# Editing a nanobody against ribosomal protein uS2c

The starting design is a nanobody seated on a largely helical surface of the small ribosomal subunit protein uS2c (rps2) from *Bigelowiella natans*.

Target sequence: MNFELKNFNTIRINKNQTILIKTTNLENSSKEDTYQFILKMLKAGVHFGHKIKKWNPKMSPFIYQKLQGIHIIDIIQSYTYLKKACKLVYSKSLTDNYNTFLFVGTKKQSPIPNSIFYHASRCNSFYINNKWLSGMLTNWENTTRSINTLKYLKVYQKTNMFSKLSMKTHSIIDKKKNRLEKYFGGIQNMTSLPSTVILVGQHNEITASKECRKLGINNITILDTDCNPEFVDLFIPANDDSSSSLNLILGELQVAINIGRQKFCENLKTWKNSSSILKQI

Starting nanobody: EVQLVESGGGLVQPGGSLRLSCAASGFTFSDNTMAWYRQAPGKGRELVAYIYSDDSTSYADSVKGRFTISRDNAKNTLYLQMNSLRPEDTAVYYCARDDYTWGSYTYTDYWGQGTLVTVSS

Backbone model:
């Protein structure tokens, strides 16, 4: 799919030289575009839930049917909730604050950690894909201290003084730095709390979800059939086991974030250059 | 058709307060991100504040702590409460609707006609 942004800045000047600035759009999603995207979701396996025995009954409204021992998620609802989530993250990305988004997903032996890293990296966002440590957000001062220690050790290891330390001391410092990198590497450049957290794998991230609620941070979660929808502000009922399903959903969120950041960047350039533009008019 | 009509602008002394209103019609107001922009004489359009569909807000650094964006979904009305006004806040203030179409990856800005705010003694 060729991705192309069209930004229409239409200045309507009536015959009386109105100064009003209106931007009018001409493009809507076609019904065929919607249908093609749903087919893409079906091909990615977005609708395949967990085994029937593992379901959470509160997910019942989002289950379409049972098939061969597996719950099938209602793809129309998956589409609708994904659309809402993409609109929300687009809106939240209209800012110069790169701390806005934190992607979280740490379930081992699943495609989740790799998908989280891949998509967060491609929209200049932060991530936790190894382990959520209790208090990472609610105890932000301690988290900041750990981040600063990680940054210090990275610089220290490149110094001549470090190379002259005993092998025992060298090993202790290496172990500490590697542990901090494992847990804090994805947030080492964060300077403030995020406004929006994107979670995958609710059961593994219940502590993160609780911290978001305590701090009033928006929580967008991909919920499979074994998840509880009552603890989330906005969720996408979808398969969270398949790499193709995760990459489709996180990819759409990634694209929406990038579009909003691009729009904000273009607006900012226009403002900074407005006096030169007005001189030309 | 989408219509955005601003009101409440006027002349105010430095340190004063003013409340802008924007009456909206022609779309589902509560589902949309709404914004205030301003354009000072000889300058480009500047973002003032957003209010998102979940009613969370964000502000430009120049107005944080002084301005408050809000809305009344029952009246389809967007508000901007401006406190501690300064001469640099003098501008035409525009109500805006940001309409993002996810499937086609396009966005549209809808603007009102603007209302003039002048801050001078």
């Amino acid at each position: 799919m060729n991705f192309e942004l069209k930004n229409f800045n239409t200045i309507r000047i009536n015959k009386n030289q109105t100064i009003l600035i209106k931007t009018t759009n001409l493009e809507n999603s076609s019904k065929e575009d919607t249908y093609q995207f749903i087919l893409k979701m079906l091909k990615a396996g977005v609708h395949f839930g967990h085994k029937i025995k593992k379901w959470n009954p509160k997910m019942s409204p989002f289950i379409y049917q049972k098939l061969q021992g597996i719950h099938i998620i209602d793809i129309i609802q998956s589409y609708t909730y994904l659309k809402k989530a993409c609109k929300l993250v687009y809106s939240k990305s209209l800012t110069d604050n790169y701390n806005t988004f934190l992607f979280v997903g740490t379930k081992k032996q699943s495609p989740i950690p790799n998908s989280i890293f891949y998509h967060a990296s491609r929209c200049n966002s932060f991530y936790i894909n190894n382990k959520w440590l209790s208090g990472m957000l609610t105890n932000w001062e301690n988290t900041t201290r750990s981040i600063n220690t990680l940054k210090y050790l990275k610089v220290y290891q490149k110094t001549n003084m470090f190379s002259k330390l005993s092998m025992k001391t060298h090993s202790i410092i290496d172990k500490k730095k590697n542990r901090l990198e494992k847990y804090f590497g994805g947030i080492q450049n964060m300077t403030s709390l995020p406004s929006t957290v994107i979670l995958v794998g609710q059961h593994n991230e219940i502590t993160a979800s609780k911290e978001c609620r305590k701090l009033g941070i928006n929580n967008i979660t991909i919920l499979d059939t074994d998840c509880n929808p009552e603890f989330v502000d906005l969720f996408i009922p979808a398969n969270d086991d398949s790499s193709s399903s995760l990459n489709l959903i996180l990819g759409e969120l990634q694209v929406a974030i990038n579009i909003g950041r691009q729009k904000f960047c273009e607006n900012l350039k226009t403002w900074k250059n407005s006096s030169s533009i007005l001189k030309q008019i | 058709e989408v219509q955005l009509v601003e009101s409440g602008g006027g002349l105010v002394q430095p340190g004063g307060s003013l409340r802008l209103s924007c009456a909206a019609s022609g779309f589902t107001f509560s589902d949309n991100t709404m914004a205030w922009y301003r354009q000072a004489p000889g300058k480009g359009r500047e973002l003032v504040a957003y209010i998102y569909s979940d009613d969370s807000t964000s502000y430009a650094d120049s107005v944080k702590g002084r301005f408050t964006i809000s809305r009344d979904n029952a009246k389809n009305t967007l508000y901007l409460q401006m406190n501690s006004l300064r001469p640099e806040d003098t501008a035409v203030y525009y109500c805006a609707r940001d309409d993002y179409t996810w499937g086609s990856y396009t966005y549209t800005d809808y603007w009102g006609q603007g209302t003039l705010v002048t801050v001078s003694s």

Every structure and outcome here is computed, with no measured affinity behind it. Numbering runs sequentially along each chain rather than by an antibody scheme, and residues belong to the nanobody unless assigned to the target.

In CDR3, Trp102 nestles among target Phe37, Tyr79, Leu82, Lys83, Cys86 and Glu252, while Tyr100, Tyr105 and Tyr107 gather around target Ile259. CDR1 and CDR2 meet the target helix bearing Ser91 and Lys92, and the framework leans on target Trp271. Each candidate is made from, and compared with, the best design so far, called the parent.

## Tryptophan in place of Asp98

What does a large aromatic do at this CDR3 position?

The candidate is expected to be a weaker binder, with some doubt, so the parent stays. Asp98 hydrogen-bonds to target Tyr90 and forms a salt bridge with target Lys263. Tryptophan removes the charge and adds bulk, either of which could hurt, but its placement is too uncertain to tell.

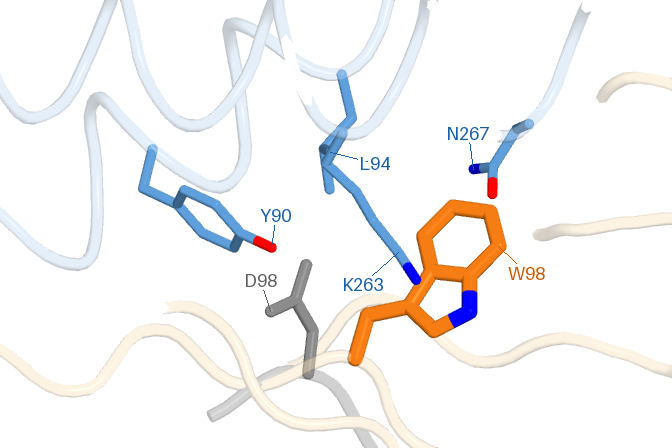
Tryptophan (orange) in place of Asp98 (gray), with target Tyr90, Leu94, Lys263 and Asn267 in blue. These views use one predicted model apiece and draw its polar contacts as dashes; the description keeps to bonds found in a majority of the models.

## Asparagine in place of Ser53

How does a longer polar side chain fare in CDR2?

Predicted binding is about the same, and the edit is dropped. Serine only grazes target Leu88, whereas asparagine rests against it. The nanobody shifts, bringing Gln39 onto target Leu278 but taking Glu46 off target Trp271, so gains and losses may cancel.

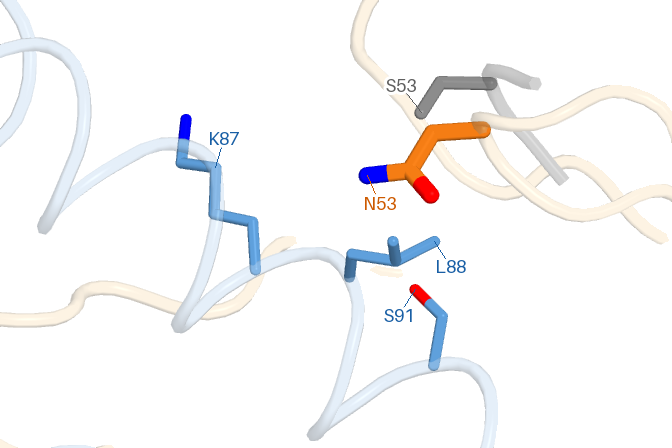
Asparagine in place of Ser53, with target Lys87, Leu88 and Ser91.

## Glycine in place of Tyr50, arginine in place of Thr106, histidine in place of Tyr110

What follows from editing CDR2 and CDR3 together?

A weaker binder is expected, and the parent is retained. Tyr50 lies against target Leu94, a contact glycine has no side chain to make, while Thr106 and Tyr110 have no lasting partners. Losing the ring may matter, but the candidate has no reliable pose and the edits cannot be separated.

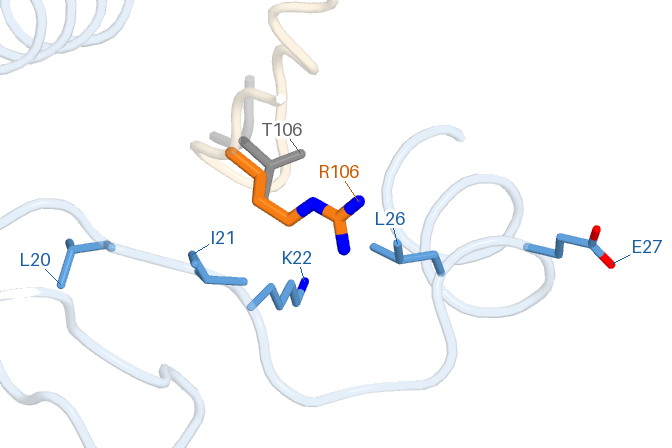
Arginine in place of Thr106, with target Leu20, Ile21, Lys22, Leu26 and Glu27.

## Proline in place of Ser53, histidine in place of Tyr110

What if that histidine accompanies a proline in CDR2?

Expected binding hardly changes, and neither edit is kept. Proline touches target Ser91, where serine brushed target Leu88, and position 110 remains unengaged. As the nanobody shifts, Tyr37 and Tyr50 gain hydrogen bonds to target Asn267, perhaps offset by Ser56 losing its bond to target Lys92.

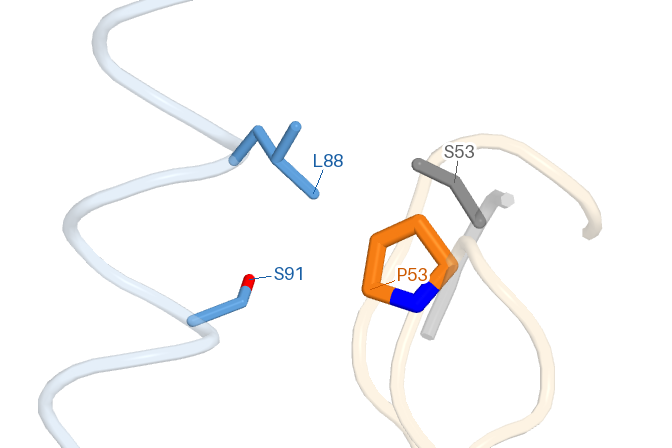
Proline in place of Ser53, with target Leu88 and Ser91.

## Tyrosine in place of Thr33

How does CDR1 respond to an aromatic ring here?

This candidate is expected to be a far stronger binder and becomes the parent. Threonine touches and hydrogen-bonds to target Ser91; tyrosine instead lies against target Lys87, with the nanobody in a different pose. A ring suits lysine's long hydrocarbon stem, although the benefit may come from reseating the whole interface.

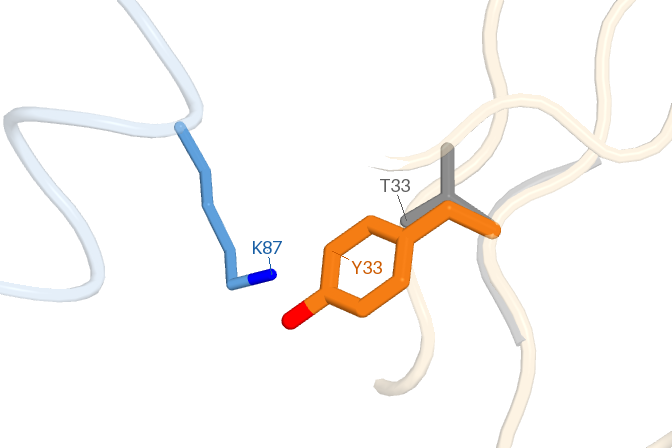
Tyrosine in place of Thr33 beside target Lys87, with the old binder overlaid on the new pose.

## Glutamine in place of Tyr33, asparagine in place of Trp102, lysine in place of Tyr105

What happens when these aromatics become polar or charged?

The result is expected to be a far weaker binder and is set aside. In the parent, Tyr33 meets target Lys87, Trp102 fills its pocket, and Tyr105 covers target Val255; the latter pair also hydrogen-bond to target Glu252. No dependable pose emerges. Lost aromatic packing is a plausible cause, though no single edit can be blamed.

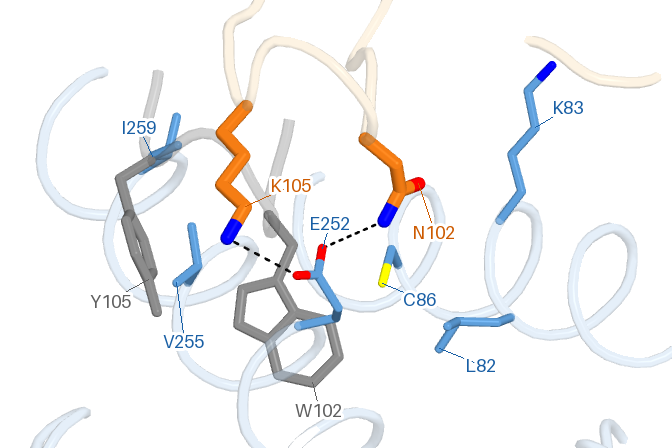
Asparagine in place of Trp102 and lysine in place of Tyr105, old binder overlaid on the new pose, with target Leu82, Lys83, Cys86, Glu252, Val255 and Ile259.

## Glutamate in place of Tyr52, tyrosine in place of Asp99

What if CDR2 takes an acid and CDR3 a ring?

Predicted binding is far weaker, leaving the parent unchanged. Tyr52 lies along target Lys87 and Leu88 and hydrogen-bonds to target Ser91, while Asp99 forms a salt bridge with target Lys87. The replacements cannot be placed reliably, but together they presumably undo both packing and charge pairing on this helix.

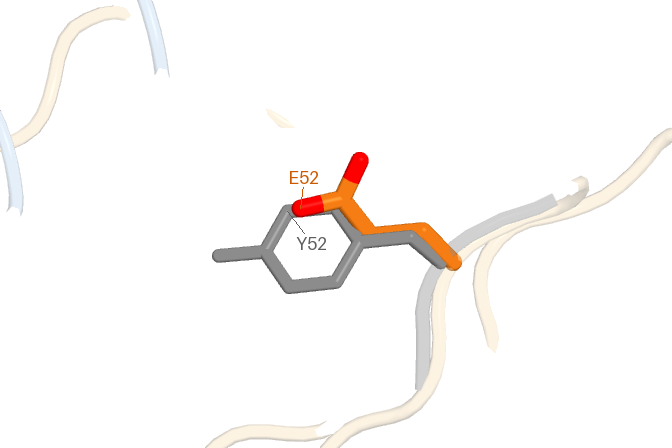
Glutamate in place of Tyr52, old binder overlaid on the new pose, with no target residue near enough to draw.

## Glycine in place of Tyr50, arginine in place of Thr106, histidine in place of Tyr110, with Tyr33 present

How does this earlier combination fare on the current parent?

Now it is expected to give a stronger binder, and all three edits carry forward. Position 50 gives up contact with target Ser91, position 106 stops grazing target Ile259, and none of the new residues steadily touches the target. The pose adjusts, however: Tyr33 moves from target Lys87 to target Ser91 and Leu94, and Arg45 from target Asn267 to target Trp271. Removing Tyr50 may make room for Tyr33, which would explain why the set helps only now, but no candidate isolates that edit.

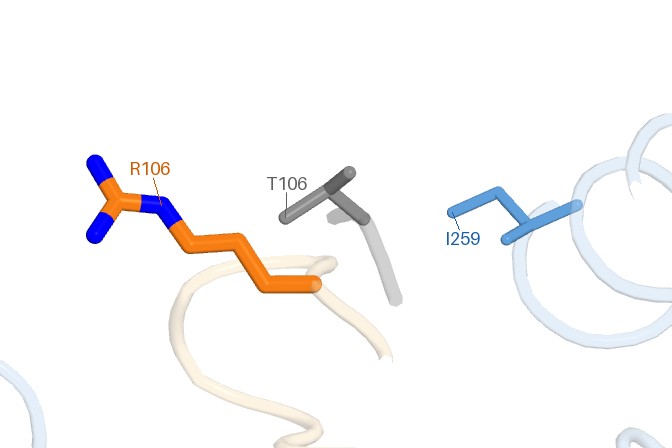
Arginine in place of Thr106, with target Ile259.

## Valine in place of Thr101

Does trading a hydroxyl for a methyl matter here in CDR3?

The candidate is expected to bind about as well as the parent, which stays. Neither side chain holds a target contact. Gly103 gains a backbone hydrogen bond to target Lys22, and Tyr105 reaches target Phe8 and Lys22, without evident benefit.

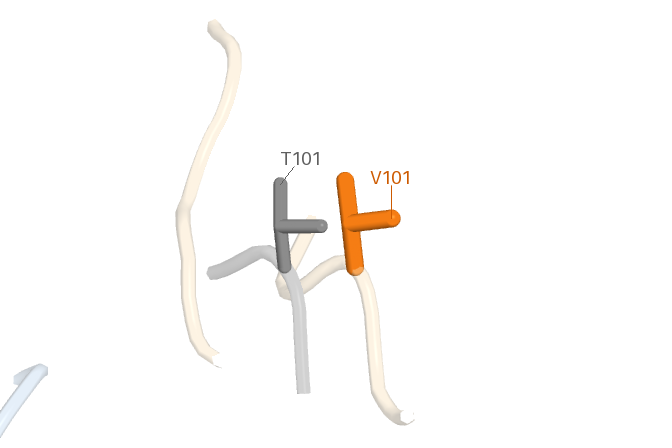
Valine in place of Thr101, with no target residue close enough to show.

## Tyrosine in place of Asn32

What does another tyrosine in CDR1 do?

It is expected to make a weaker binder, though not certainly, and is dropped. Neither residue engages the target, so the effect looks indirect. In the shifted pose, Asp54 parts from target Leu88 and Asn218, and Ser56 loses its hydrogen bond to target Lys92.

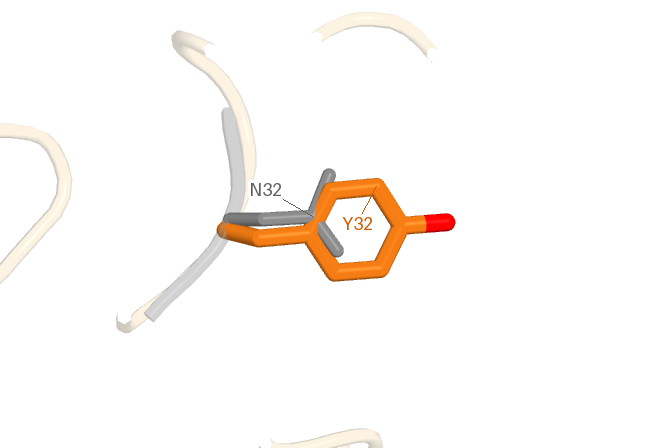
Tyrosine in place of Asn32, old binder overlaid on the new pose, with no target residue in drawing range.

## Threonine in place of Phe27, histidine in place of Ser58, glutamate in place of Thr101

What comes of one edit in each CDR?

Predicted binding stays roughly level, so the parent remains. None of the original residues has a steady target partner. His58 reaches target Thr95, Glu101 skims target Asn28 and Ser29, and Thr27 stays clear. Tyr52 gains hydrogen bonds to target Thr95 and Asn99, but the shift parts Arg45 from target Trp271 and breaks Asp98's salt bridge with target Lys263, among other changes that may balance out.

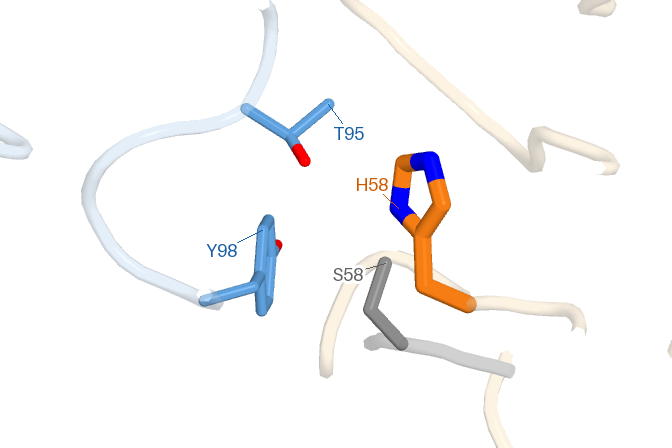
Histidine in place of Ser58, with target Thr95 and Tyr98.

## Threonine in place of Asp99

What is the effect of a small neutral residue here?

A far weaker binder is expected, so aspartate stays. Threonine cannot form the salt bridge with target Lys87, and the candidate finds no trustworthy pose. This lone edit suggests that the charge pair matters, consistent with the earlier candidate carrying tyrosine here.

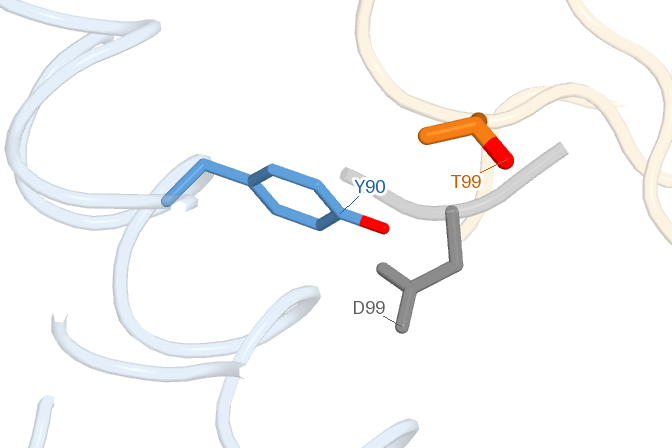
Threonine in place of Asp99, with target Tyr90 and the old binder overlaid on the new pose.

## Aspartate in place of Ser30, histidine in place of Ser58, glutamate in place of Thr101, lysine in place of Thr108

How do His58 and Glu101 fare in different company?

The candidate is expected to be a slightly stronger binder and becomes the parent. Unlike serine, His58 touches target Thr95, which also gains packing from Tyr33 and a hydrogen bond from Tyr52. Positions 30, 101 and 108 lack steady contacts before and after. The gain may come from enclosing target Thr95 without the earlier losses, but credit belongs to the set.

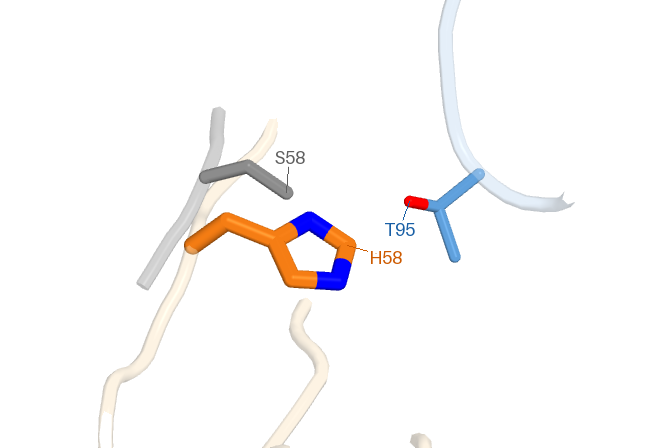
Histidine in place of Ser58, beside target Thr95.

## Arginine in place of Tyr33, isoleucine in place of Asp54, phenylalanine in place of Tyr105

What happens when these contacting residues change together?

This combination is expected to be a far weaker binder and is discarded. Arginine keeps Tyr33's contact with target Ser91 but not with target Leu94 or Thr95. Isoleucine loses Asp54's contact with target Leu88. Phenylalanine trades target Val255 for target Phe37 and, lacking a hydroxyl, touches target Glu252 without the hydrogen bond. Tyr37 and Arg45 also slip off target Trp271, so the cost is probably spread across the interface.

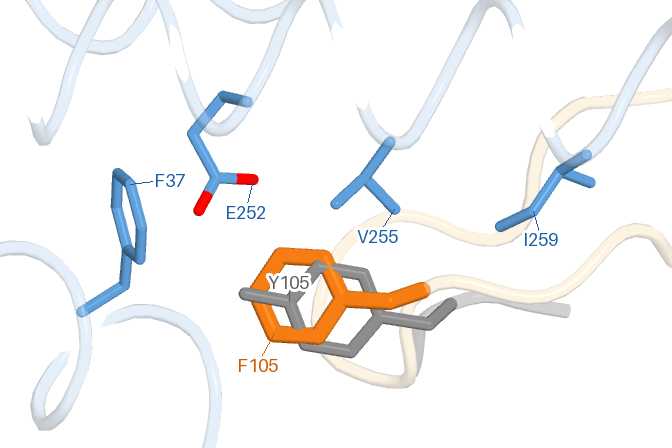
Phenylalanine in place of Tyr105, with target Phe37, Glu252, Val255 and Ile259.

## The resulting design and the target's preferences

The best design carries Asp30, Tyr33, Gly50, His58, Glu101, Arg106, Lys108 and His110. It is expected to be a far stronger binder than the start, with moderate confidence in its modelled interface.

Its sequence: EVQLVESGGGLVQPGGSLRLSCAASGFTFDDNYMAWYRQAPGKGRELVAGIYSDDSTHYADSVKGRFTISRDNAKNTLYLQMNSLRPEDTAVYYCARDDYEWGSYRYKDHWGQGTLVTVSS

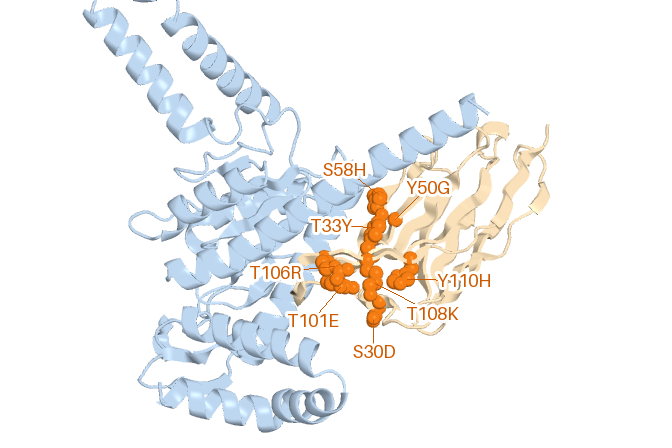
The whole final complex, with the target pale blue, the nanobody pale orange and side chains that differ from the start as orange spheres.

The predictions favor an aromatic CDR3 supported by acids. Trp102 fills the pocket around target Phe37 and Leu82 and joins Tyr105 in hydrogen-bonding to target Glu252, while Tyr100 and Tyr107 cover target Tyr90 and Ile259. Asp99 pairs with target Lys87, Asp109 pairs with target Lys263, and Asp98 hydrogen-bonds to target Tyr90.

Elsewhere they favor tyrosine at 33, the clearest single gain, perhaps with a small neighbor at 50. Tyr33, Tyr52 and His58 surround target Thr95, Asp54 and Ser56 hold target Leu88 and Lys92, and framework Tyr37 and Arg45 rest on target Trp271.

They disfavor losing the acid at 99, stripping the contacting aromatics together, and probably placing bulky rings at 32 or 98. Extra contacts alone do not ensure stronger predicted binding, and edits that hurt in one pose can help in another.